The starting design was a 63-residue minibinder with three helices, modelled against the large ribosomal subunit protein uL5 of Brucella ovis. Its first helix lay across the target's beta sheet, while its third reached the neighbouring loops.

Target: MAEAKALPRFKKLYQDNIRKALLEEFKYDNEMQIPRITKVVLNMGVGEATGDSKKPAVAAEDLAMIAGQKAVVTRARNSIATFKLREGMPIGAKVTLRQDRMYEFLDRLITIALPRVRDFRGLNPKSFDGRGNYAMGIKEHIVFPEINYDKVDQIWGMDIIVCTTAKTDDEARSLLRAFNFPFRQ

Starting binder: QYTEEDVDDLAIIAFFHKMKRAGKLMKKKGRKPTLDDYREIANQIDYEAVRNRVLKRIEEIEQ

The predicted pose of the binder on its target:
């Protein structure tokens, strides 16, 4: 409480610059209509067979390092005979980032992680769901600086989903572009 | 033991995965996926709460 803490760089950017830019672009009637990012969901699906129940817990630890908070181990809801999965078996991990931790993660993603992606050609500008949410994939989680590649158990891919209050994909795309998301042409 | 927020997050993840799968399948058929294609694939989701949430998102897009 007594500690003076700097505002995350992307949060300050939103408050000072992005809100105004979006207002001018879309001509909103009031400030409540201006889109904002509400949460970022990180997900790692570990496709390991039933024989190694430790892999999802290891993935959750790696995800927690990337996120800066504890991850939730995701589990099979029902028995899935096709993949020899039993109900309750760990199958992956997810974590949800909000507020300051969300902005700090987005800054690291765009500034550090994406430039480390091998053969990066830009983000897909069409991966919106029609309700203002965006999804992207990272093939190798080691692009994040929090992961020590010398000590990592396995290299996993991960999903990154950016949820917003935007009502349309165009508004959401402009919001993310203003945050310097590197969309391809 | 998933909270309502967890279910919502899992539904968003599942929806994007189904959109990508539908796009891949329909590309083989030489056409773009429709909302009915998404709905058909979404019905394959085993967890009822997530499946219902995904189907609701598809309905909202239709409007």
């Amino acid at each position: 409480m007594a500690e003076a803490k700097a505002l995350p760089r992307f949060k300050k950017l939103y408050q000072d610059n992005i809100r105004k830019a979006l207002l001018e672009e879309f001509k909103y009637d009031n400030e409540m209509q201006i889109p904002r990012i509400t949460k970022v969901v990180l997900n790692m699906g570990v496709g390991e067979a039933t024989g190694d129940s430790k892999k999802p817990a290891v993935a959750a630890e790696d995800l927690a390092m990337i996120a800066g908070q504890k991850a939730v181990v995701t589990r099979a809801r029902n028995s899935i005979a096709t993949f020899k999965l039993r109900e309750g078996m760990p199958i992956g991990a997810k974590v949800t980032l909000r507020q300051d931790r969300m902005y700090e993660f987005l800054d690291r993603l765009i500034t550090i992680a994406l430039p480390r992606v091998r053969d990066f050609r830009g983000l897909n500008p069409k991966s919106f769901d029609g309700r203002g949410n965006y999804a992207m994939g990272i093939k190798e989680h080691i692009v994040f600086p929090e992961i020590n590649y010398d000590k990592v158990d396995q290299i996993w891919g991960m999903d990154i989903i950016v949820c917003t209050t935007a009502k349309t994909d165009d508004e959401a795309r402009s919001l993310l572009r203003a945050f310097n998301f590197p969309f391809r042409q | 033991q998933y909270t309502e927020e967890d279910v919502d997050d899992l539904a968003i993840i599942a929806f994007f995965h189904k959109m990508k799968r539908a796009g891949k399948l329909m590309k083989k058929k030489g056409r773009k996926p429709t909302l009915d294609d998404y709905r058909e694939i979404a019905n394959q989701i085993d967890y009822e709460a997530v499946r219902n949430r995904v189907l609701k998102r598809i309905e909202e897009i239709e409007q």

Along helix 1, the binder's E5, D6 and D9 met a basic patch formed by the target's K39, K94 and R98. Further on, binder residues I12, I13 and F16 gathered around target I161. All structures and binding outcomes here were predicted, not measured.

## Step 1: E5->W and D9->T

Binder E5 formed a salt bridge with target R98, while D9 paired with target K39 and K94 and hydrogen-bonded to T96. What these changes produced was far weaker predicted binding. No reliable pose emerged, probably because the basic patch had lost acidic partners. The start remained the working design.

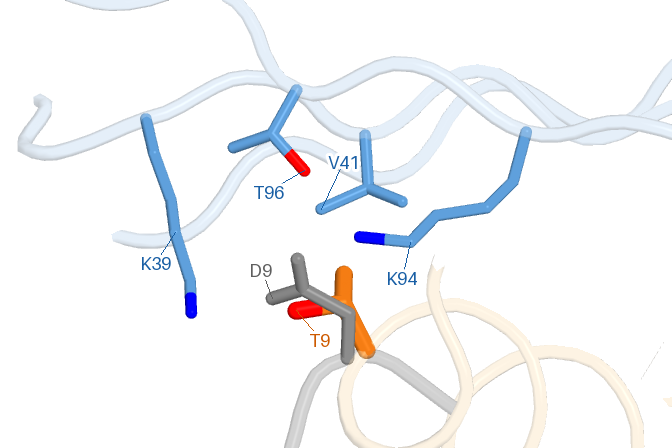
D9->T overlaid on the earlier pose near target K39, K94 and T96, with the old side chain gray, the new one orange and target residues blue. Here and below, any dashes link polar atoms that lie close in one sampled model; the text goes by what most predictions agree on, which may be fewer bonds.

## Step 2: Y47->F

In helix 3, Y47 rested against target R77. With this change, the binder ended up binding far better in the prediction. The pose shifted: F47 lay against target R131, binder Y2 reached target V72 and V73, and binder L10 met target T74. Removing the hydroxyl may have let the ring settle where it seated the whole binder better. This became the working design.

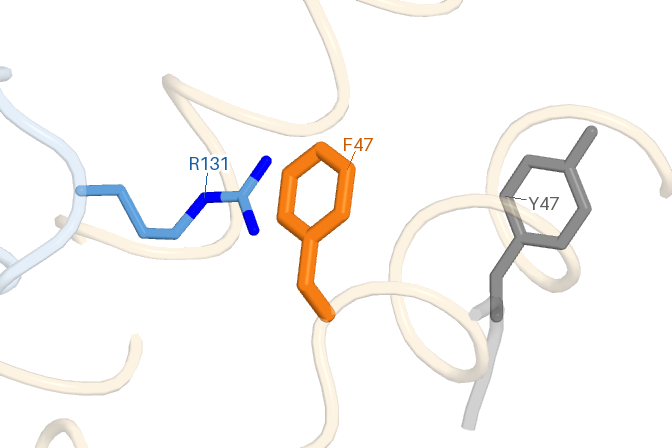
Y47->F beside target R131, with the old binder overlaid on the new pose.

## Step 3: F47->D and R57->M

F47 touched target R131, and R57, further along helix 3, touched target M89. Carrying both changes, the binder was expected to attach less firmly. D47 formed a salt bridge with target R77, M57 moved to target R131, and the recent gains at binder Y2 and L10 vanished. The new charge pair may have favored a poorer pose. Neither change was kept.

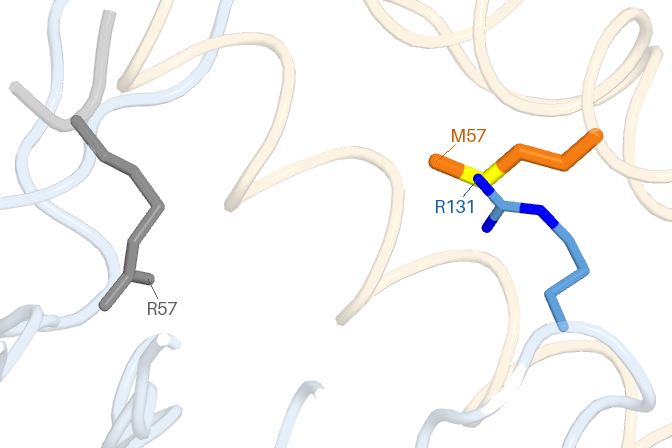
R57->M near target R131, with the old binder overlaid on the new pose.

## Step 4: I58->L

I58 in helix 3 leaned on target M89. Predicted binding under this change was essentially preserved. Leucine touched the same methionine, suggesting that either hydrophobic shape fits, although binder I13 lost contact with target V41. The working design kept I58.

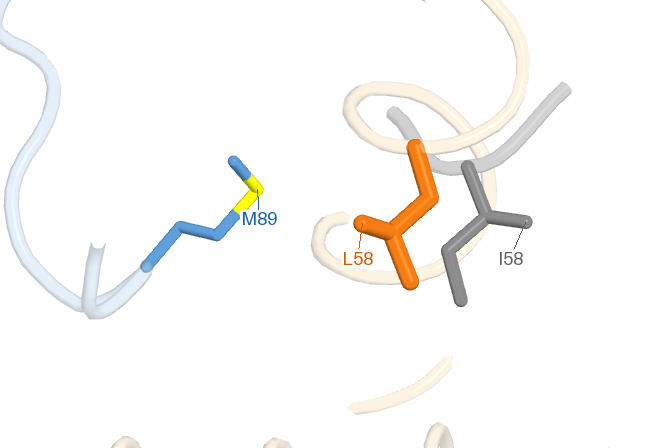
I58->L beside target M89.

## Step 5: H17->K and R57->M

H17 in helix 1 hydrogen-bonded to target D159, and R57 lay against target M89. Together the changes produced weaker modelled binding and were dropped. K17 made a salt bridge with D159, but M57 again went to target R131, and binder F47 swung to target R77. The shifted pose, which cost contacts at binder Y2 and L10, probably outweighed the added attraction.

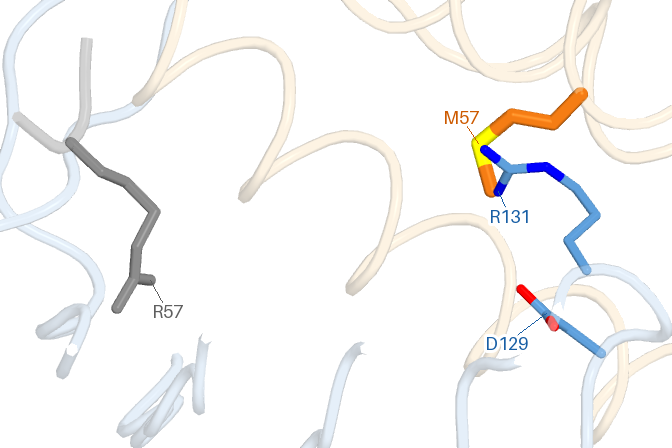
R57->M near target D129 and R131, with the old binder overlaid on the new pose.

## Step 6: I12->L and R57->Q

I12 sat on target I161 in the sheet, and R57 on target M89 in a loop. With this pair, the binder ended up with better predicted binding. L12 retained the I161 contact, while Q57 nestled against target G88 and hydrogen-bonded to the M89 backbone. Binder R21 also engaged target R86. A firmer hold on that loop is a plausible reason, though neither change was tested alone. Both were carried forward.

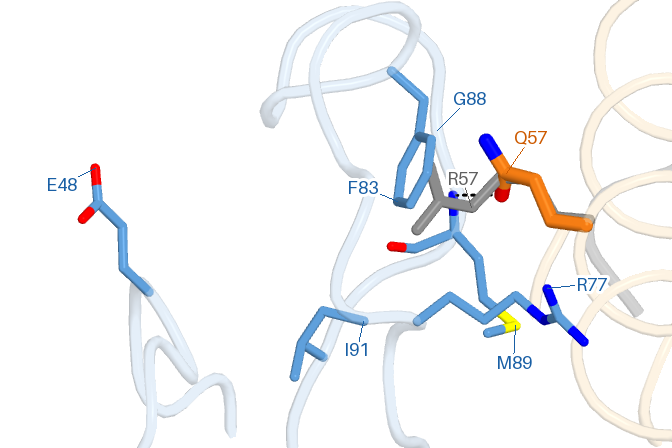
R57->Q among target residues including F83, G88 and M89.

## Step 7: A14->I and F16->K

In helix 1, A14 only grazed target G88, whereas F16 contacted target D129, N133, Y134, A135 and I161. Carrying these changes, the binder was predicted to attach far less firmly, and they were discarded. There was no dependable pose. Lysine probably could not replace the ring's broad packing, and isoleucine may have crowded the target loop.

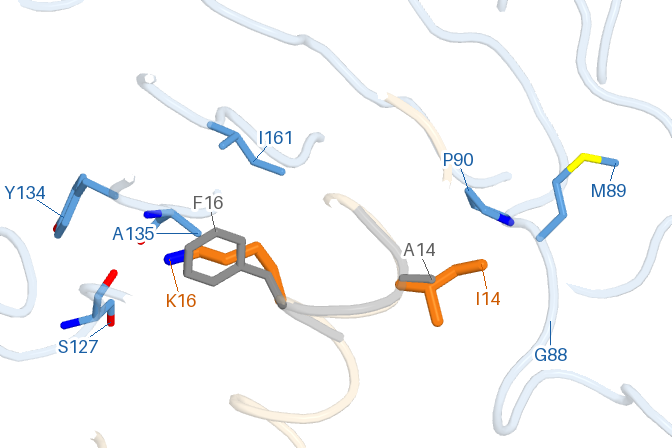
F16->K and A14->I overlaid on the earlier pose near target G88, Y134, A135 and I161.

## Step 8: G23->V and L35->K

G23 in helix 1 had no lasting target contact, and L35 in helix 2 touched target K126. Computed binding under these changes was improved, and both joined the working design. V23 stayed off the interface, while K35 still touched K126 and sat near the like-charged target R173, so the local contacts do not explain the gain. Elsewhere, binder Y38 gained a hydrogen bond to target N124, and binder Y2 and L12 reached target T74 and N133, respectively. Replacing a flexible glycine may have steadied the helix.

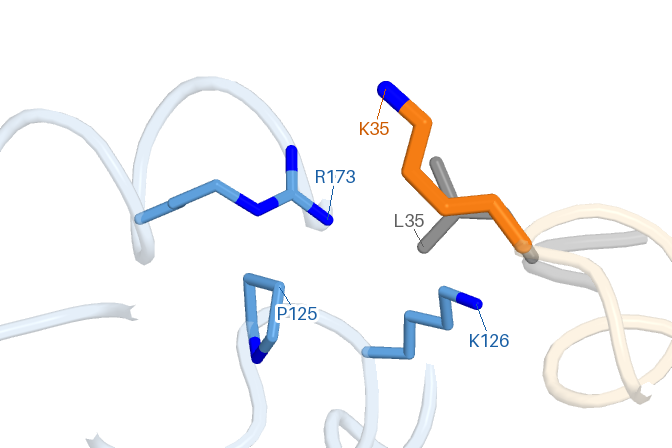
L35->K near target P125, K126 and R173.

## Step 9: F47->D and Q57->R

F47 lay on target R131, and Q57 held the target loop at G88 and M89. What this pair produced was much weaker predicted binding, so it was set aside. D47 again paired with target R77 in a shifted pose. R57 bridged to target D129 but came close to the positive R131. The new salt bridges apparently could not replace the ring packing and backbone hydrogen bond.

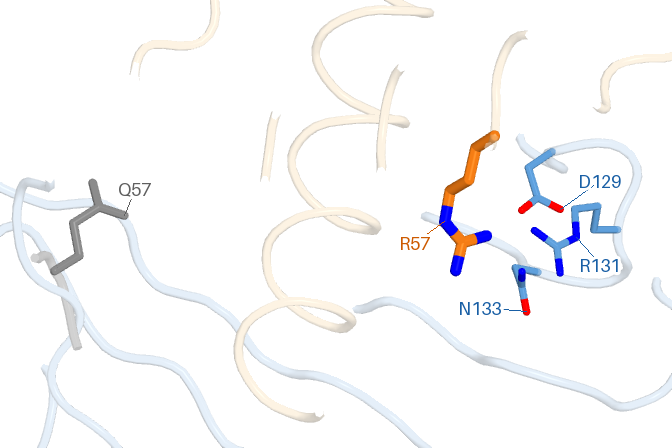
Q57->R near target D129, R131 and N133, with the old binder overlaid on the new pose.

## Step 10: D9->Y and F15->E

D9 paired with target K39 and K94, and F15 in the same helix covered target D129. With these changes, the binder ended up binding far worse in the model, which found no convincing placement. Tyrosine removed a complementary charge, while glutamate probably put one acid against another. Neither was retained.

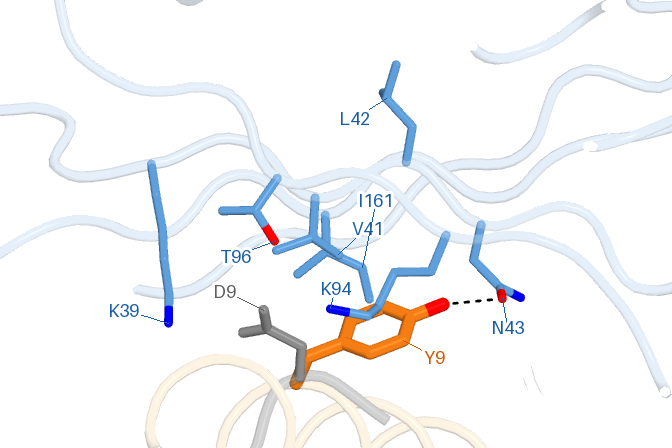
D9->Y among target residues including K39, V41, K94 and T96.

## Step 11: Y2->E and L12->P

Y2, in the opening loop, touched target V72 and T74 and hydrogen-bonded to the backbone of V73 and R75. Binder L12 touched target N133 and I161. Carrying this pair, the binder was expected to hold far less firmly. No trustworthy pose remained. Proline likely disrupted helix 1, and glutamate lacks tyrosine's flat packing surface. Both changes were dropped.

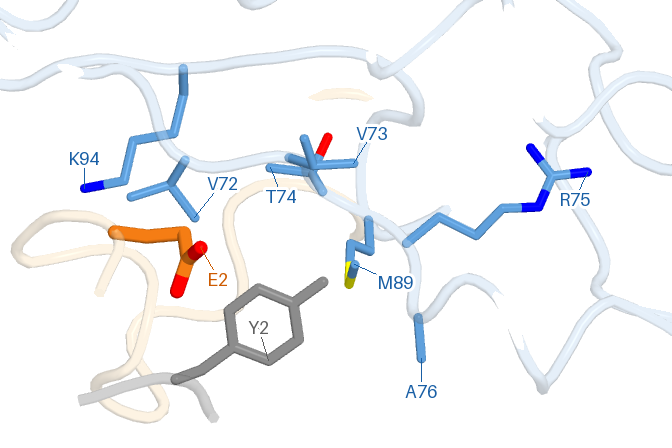
Y2->E overlaid on the earlier pose near target V72, V73, T74 and R75.

## Step 12: K18->T and V54->F

K18 in helix 1 formed a salt bridge with target E87, and V54 in helix 3 touched target M89. Predicted binding under these changes was impaired. Neither new residue kept a consistent target contact, and binder L10, I13 and I61 lost target M89, P90 and A76, respectively. The grip on these loops seems to have loosened, and the working design stood.

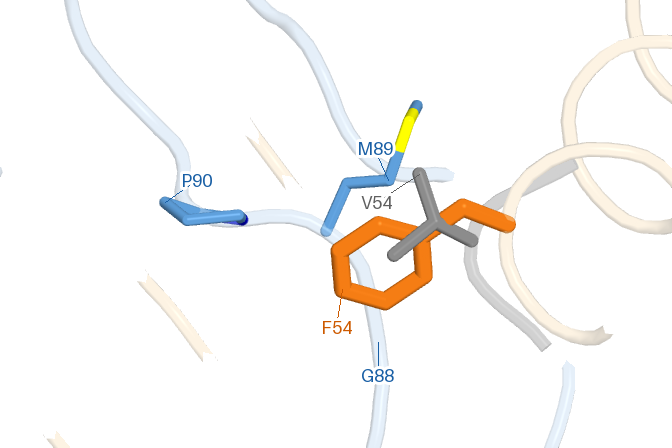
V54->F near target G88, M89 and P90.

## Step 13: T34->D and Y38->Q

Loop residue T34 brushed target K126. Y38 in helix 2 lay across target K126 and S127 and hydrogen-bonded to N124. The changes produced weaker computed binding and were not kept. D34 remained peripheral, while Q38 retained only the K126 contact. Losing the ring is a likely cause, though the pairing leaves that uncertain.

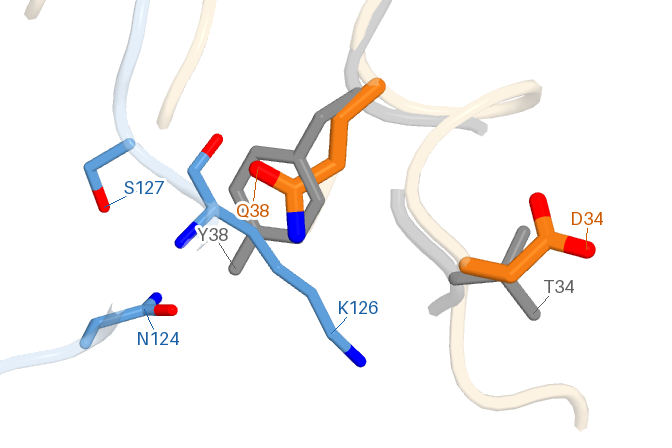
Y38->Q and T34->D near target N124, K126 and S127.

## Step 14: H17->K and Q57->M

H17 hydrogen-bonded to target D159, and Q57 to the backbone of target M89. Here the binder ended up with far worse predicted binding. K17 paired with D159, but M57 merely skimmed target R131, and the shifted pose pulled binder L10 off target T74 and M89. Methionine cannot reproduce glutamine's hydrogen bond, which may explain the slip, although lysine could share the blame. Both were discarded.

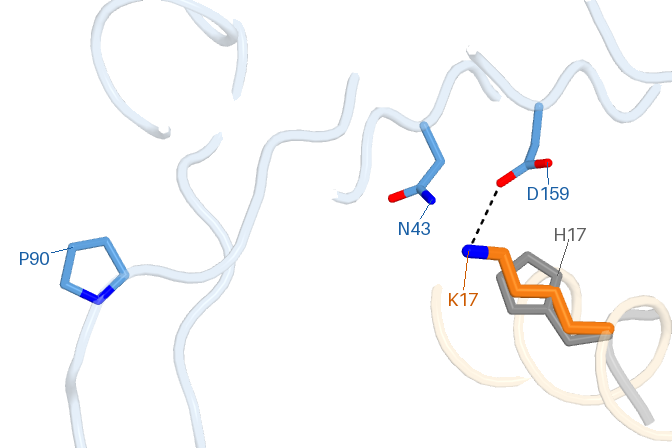
H17->K near target N43, P90 and D159.

## Step 15: Y38->W

Y38 covered target K126 and S127 and hydrogen-bonded to N124. Carrying tryptophan, the binder was predicted to attach about as firmly. W38 kept the packing without the hydrogen bond, suggesting that the aromatic surface matters more here. The working design retained tyrosine.

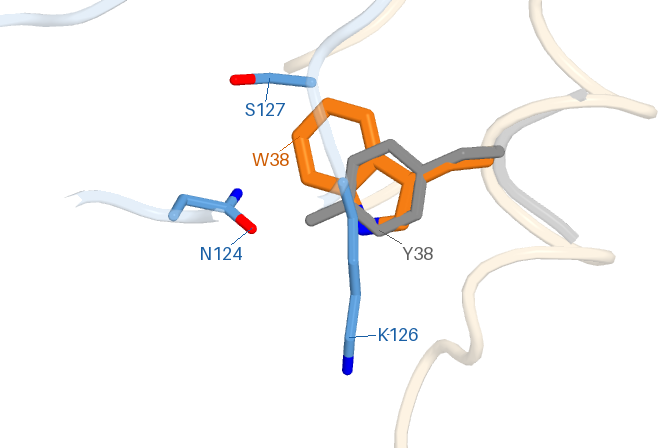
Y38->W beside target N124, K126 and S127.

## Step 16: F15->M

F15 rested on target D129. Modelled binding under this change was largely preserved. M15 made the same contact, so a sizeable uncharged side chain may suffice. The change was not carried forward.

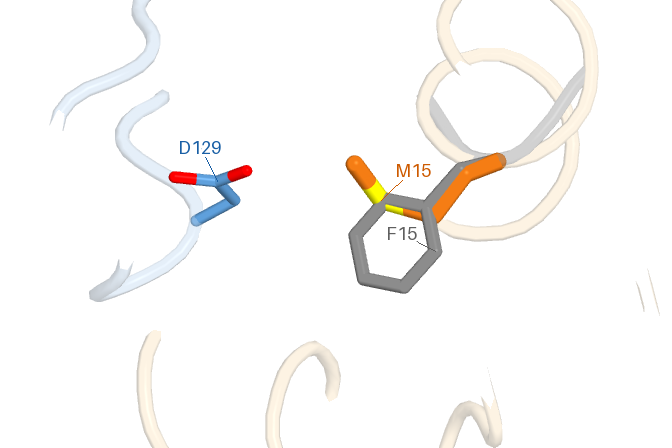
F15->M beside target D129.

## Step 17: M19->K and F47->Y

M19 in helix 1 touched target D129, and F47 touched target R131. What this pair produced was weaker predicted binding, and it was dropped. K19 traded its packing for a hydrogen bond to the backbone of target F128, and binder Y38 lost target S127. Y47 stayed on R131, so the hydroxyl does not by itself dictate the pose. Either change could have contributed to the decline.

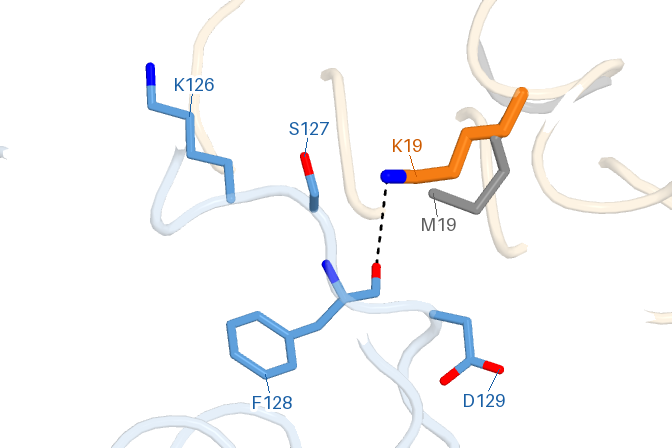
M19->K near target K126, S127, F128 and D129.

## What this target wants

The best design came from step 8 and carried I12->L, G23->V, L35->K, Y47->F and R57->Q. It was predicted to bind far better than the start, with a confidently modelled interface.

Final binder: QYTEEDVDDLALIAFFHKMKRAVKLMKKKGRKPTKDDYREIANQIDFEAVRNRVLKQIEEIEQ

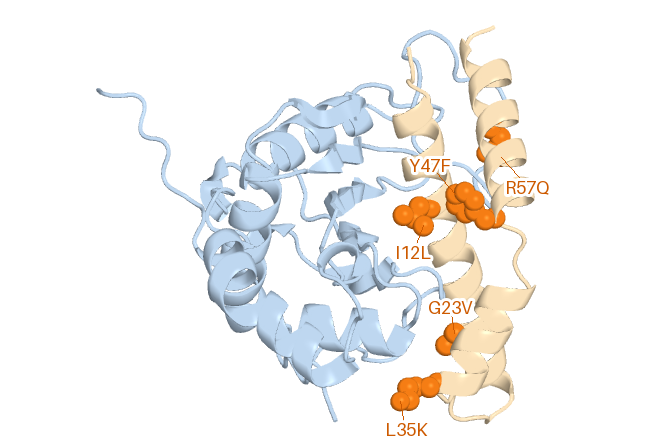
The final complex, with the target pale blue, the binder pale orange and side chains that differ from the start as orange spheres.

The predictions favor a first helix with acids at binder positions 5, 6 and 9 facing the target's basic patch, followed by hydrophobic L10, L12, I13 and F16 over the sheet and adjoining loops. Binder H17 and K18 supply polar partners for target D159 and E87, while uncharged side chains at 15 and 19 cover target D129.

Around that core, they favor aromatic residues at binder positions 2 and 38, phenylalanine at 47 against target R131, and glutamine at 57 on the backbone of target M89, with aliphatic residues at 54, 58 and 61 around that methionine. M15, W38 and L58 were tolerated alternatives in the binder.

The warnings all come from paired changes. The predictions argue against removing the acids of helix 1, inserting proline into it, putting charges at 15, 16, 19 or 47, or placing methionine at 57. They also disfavor gaining a salt bridge at the price of the packing that seats the binder.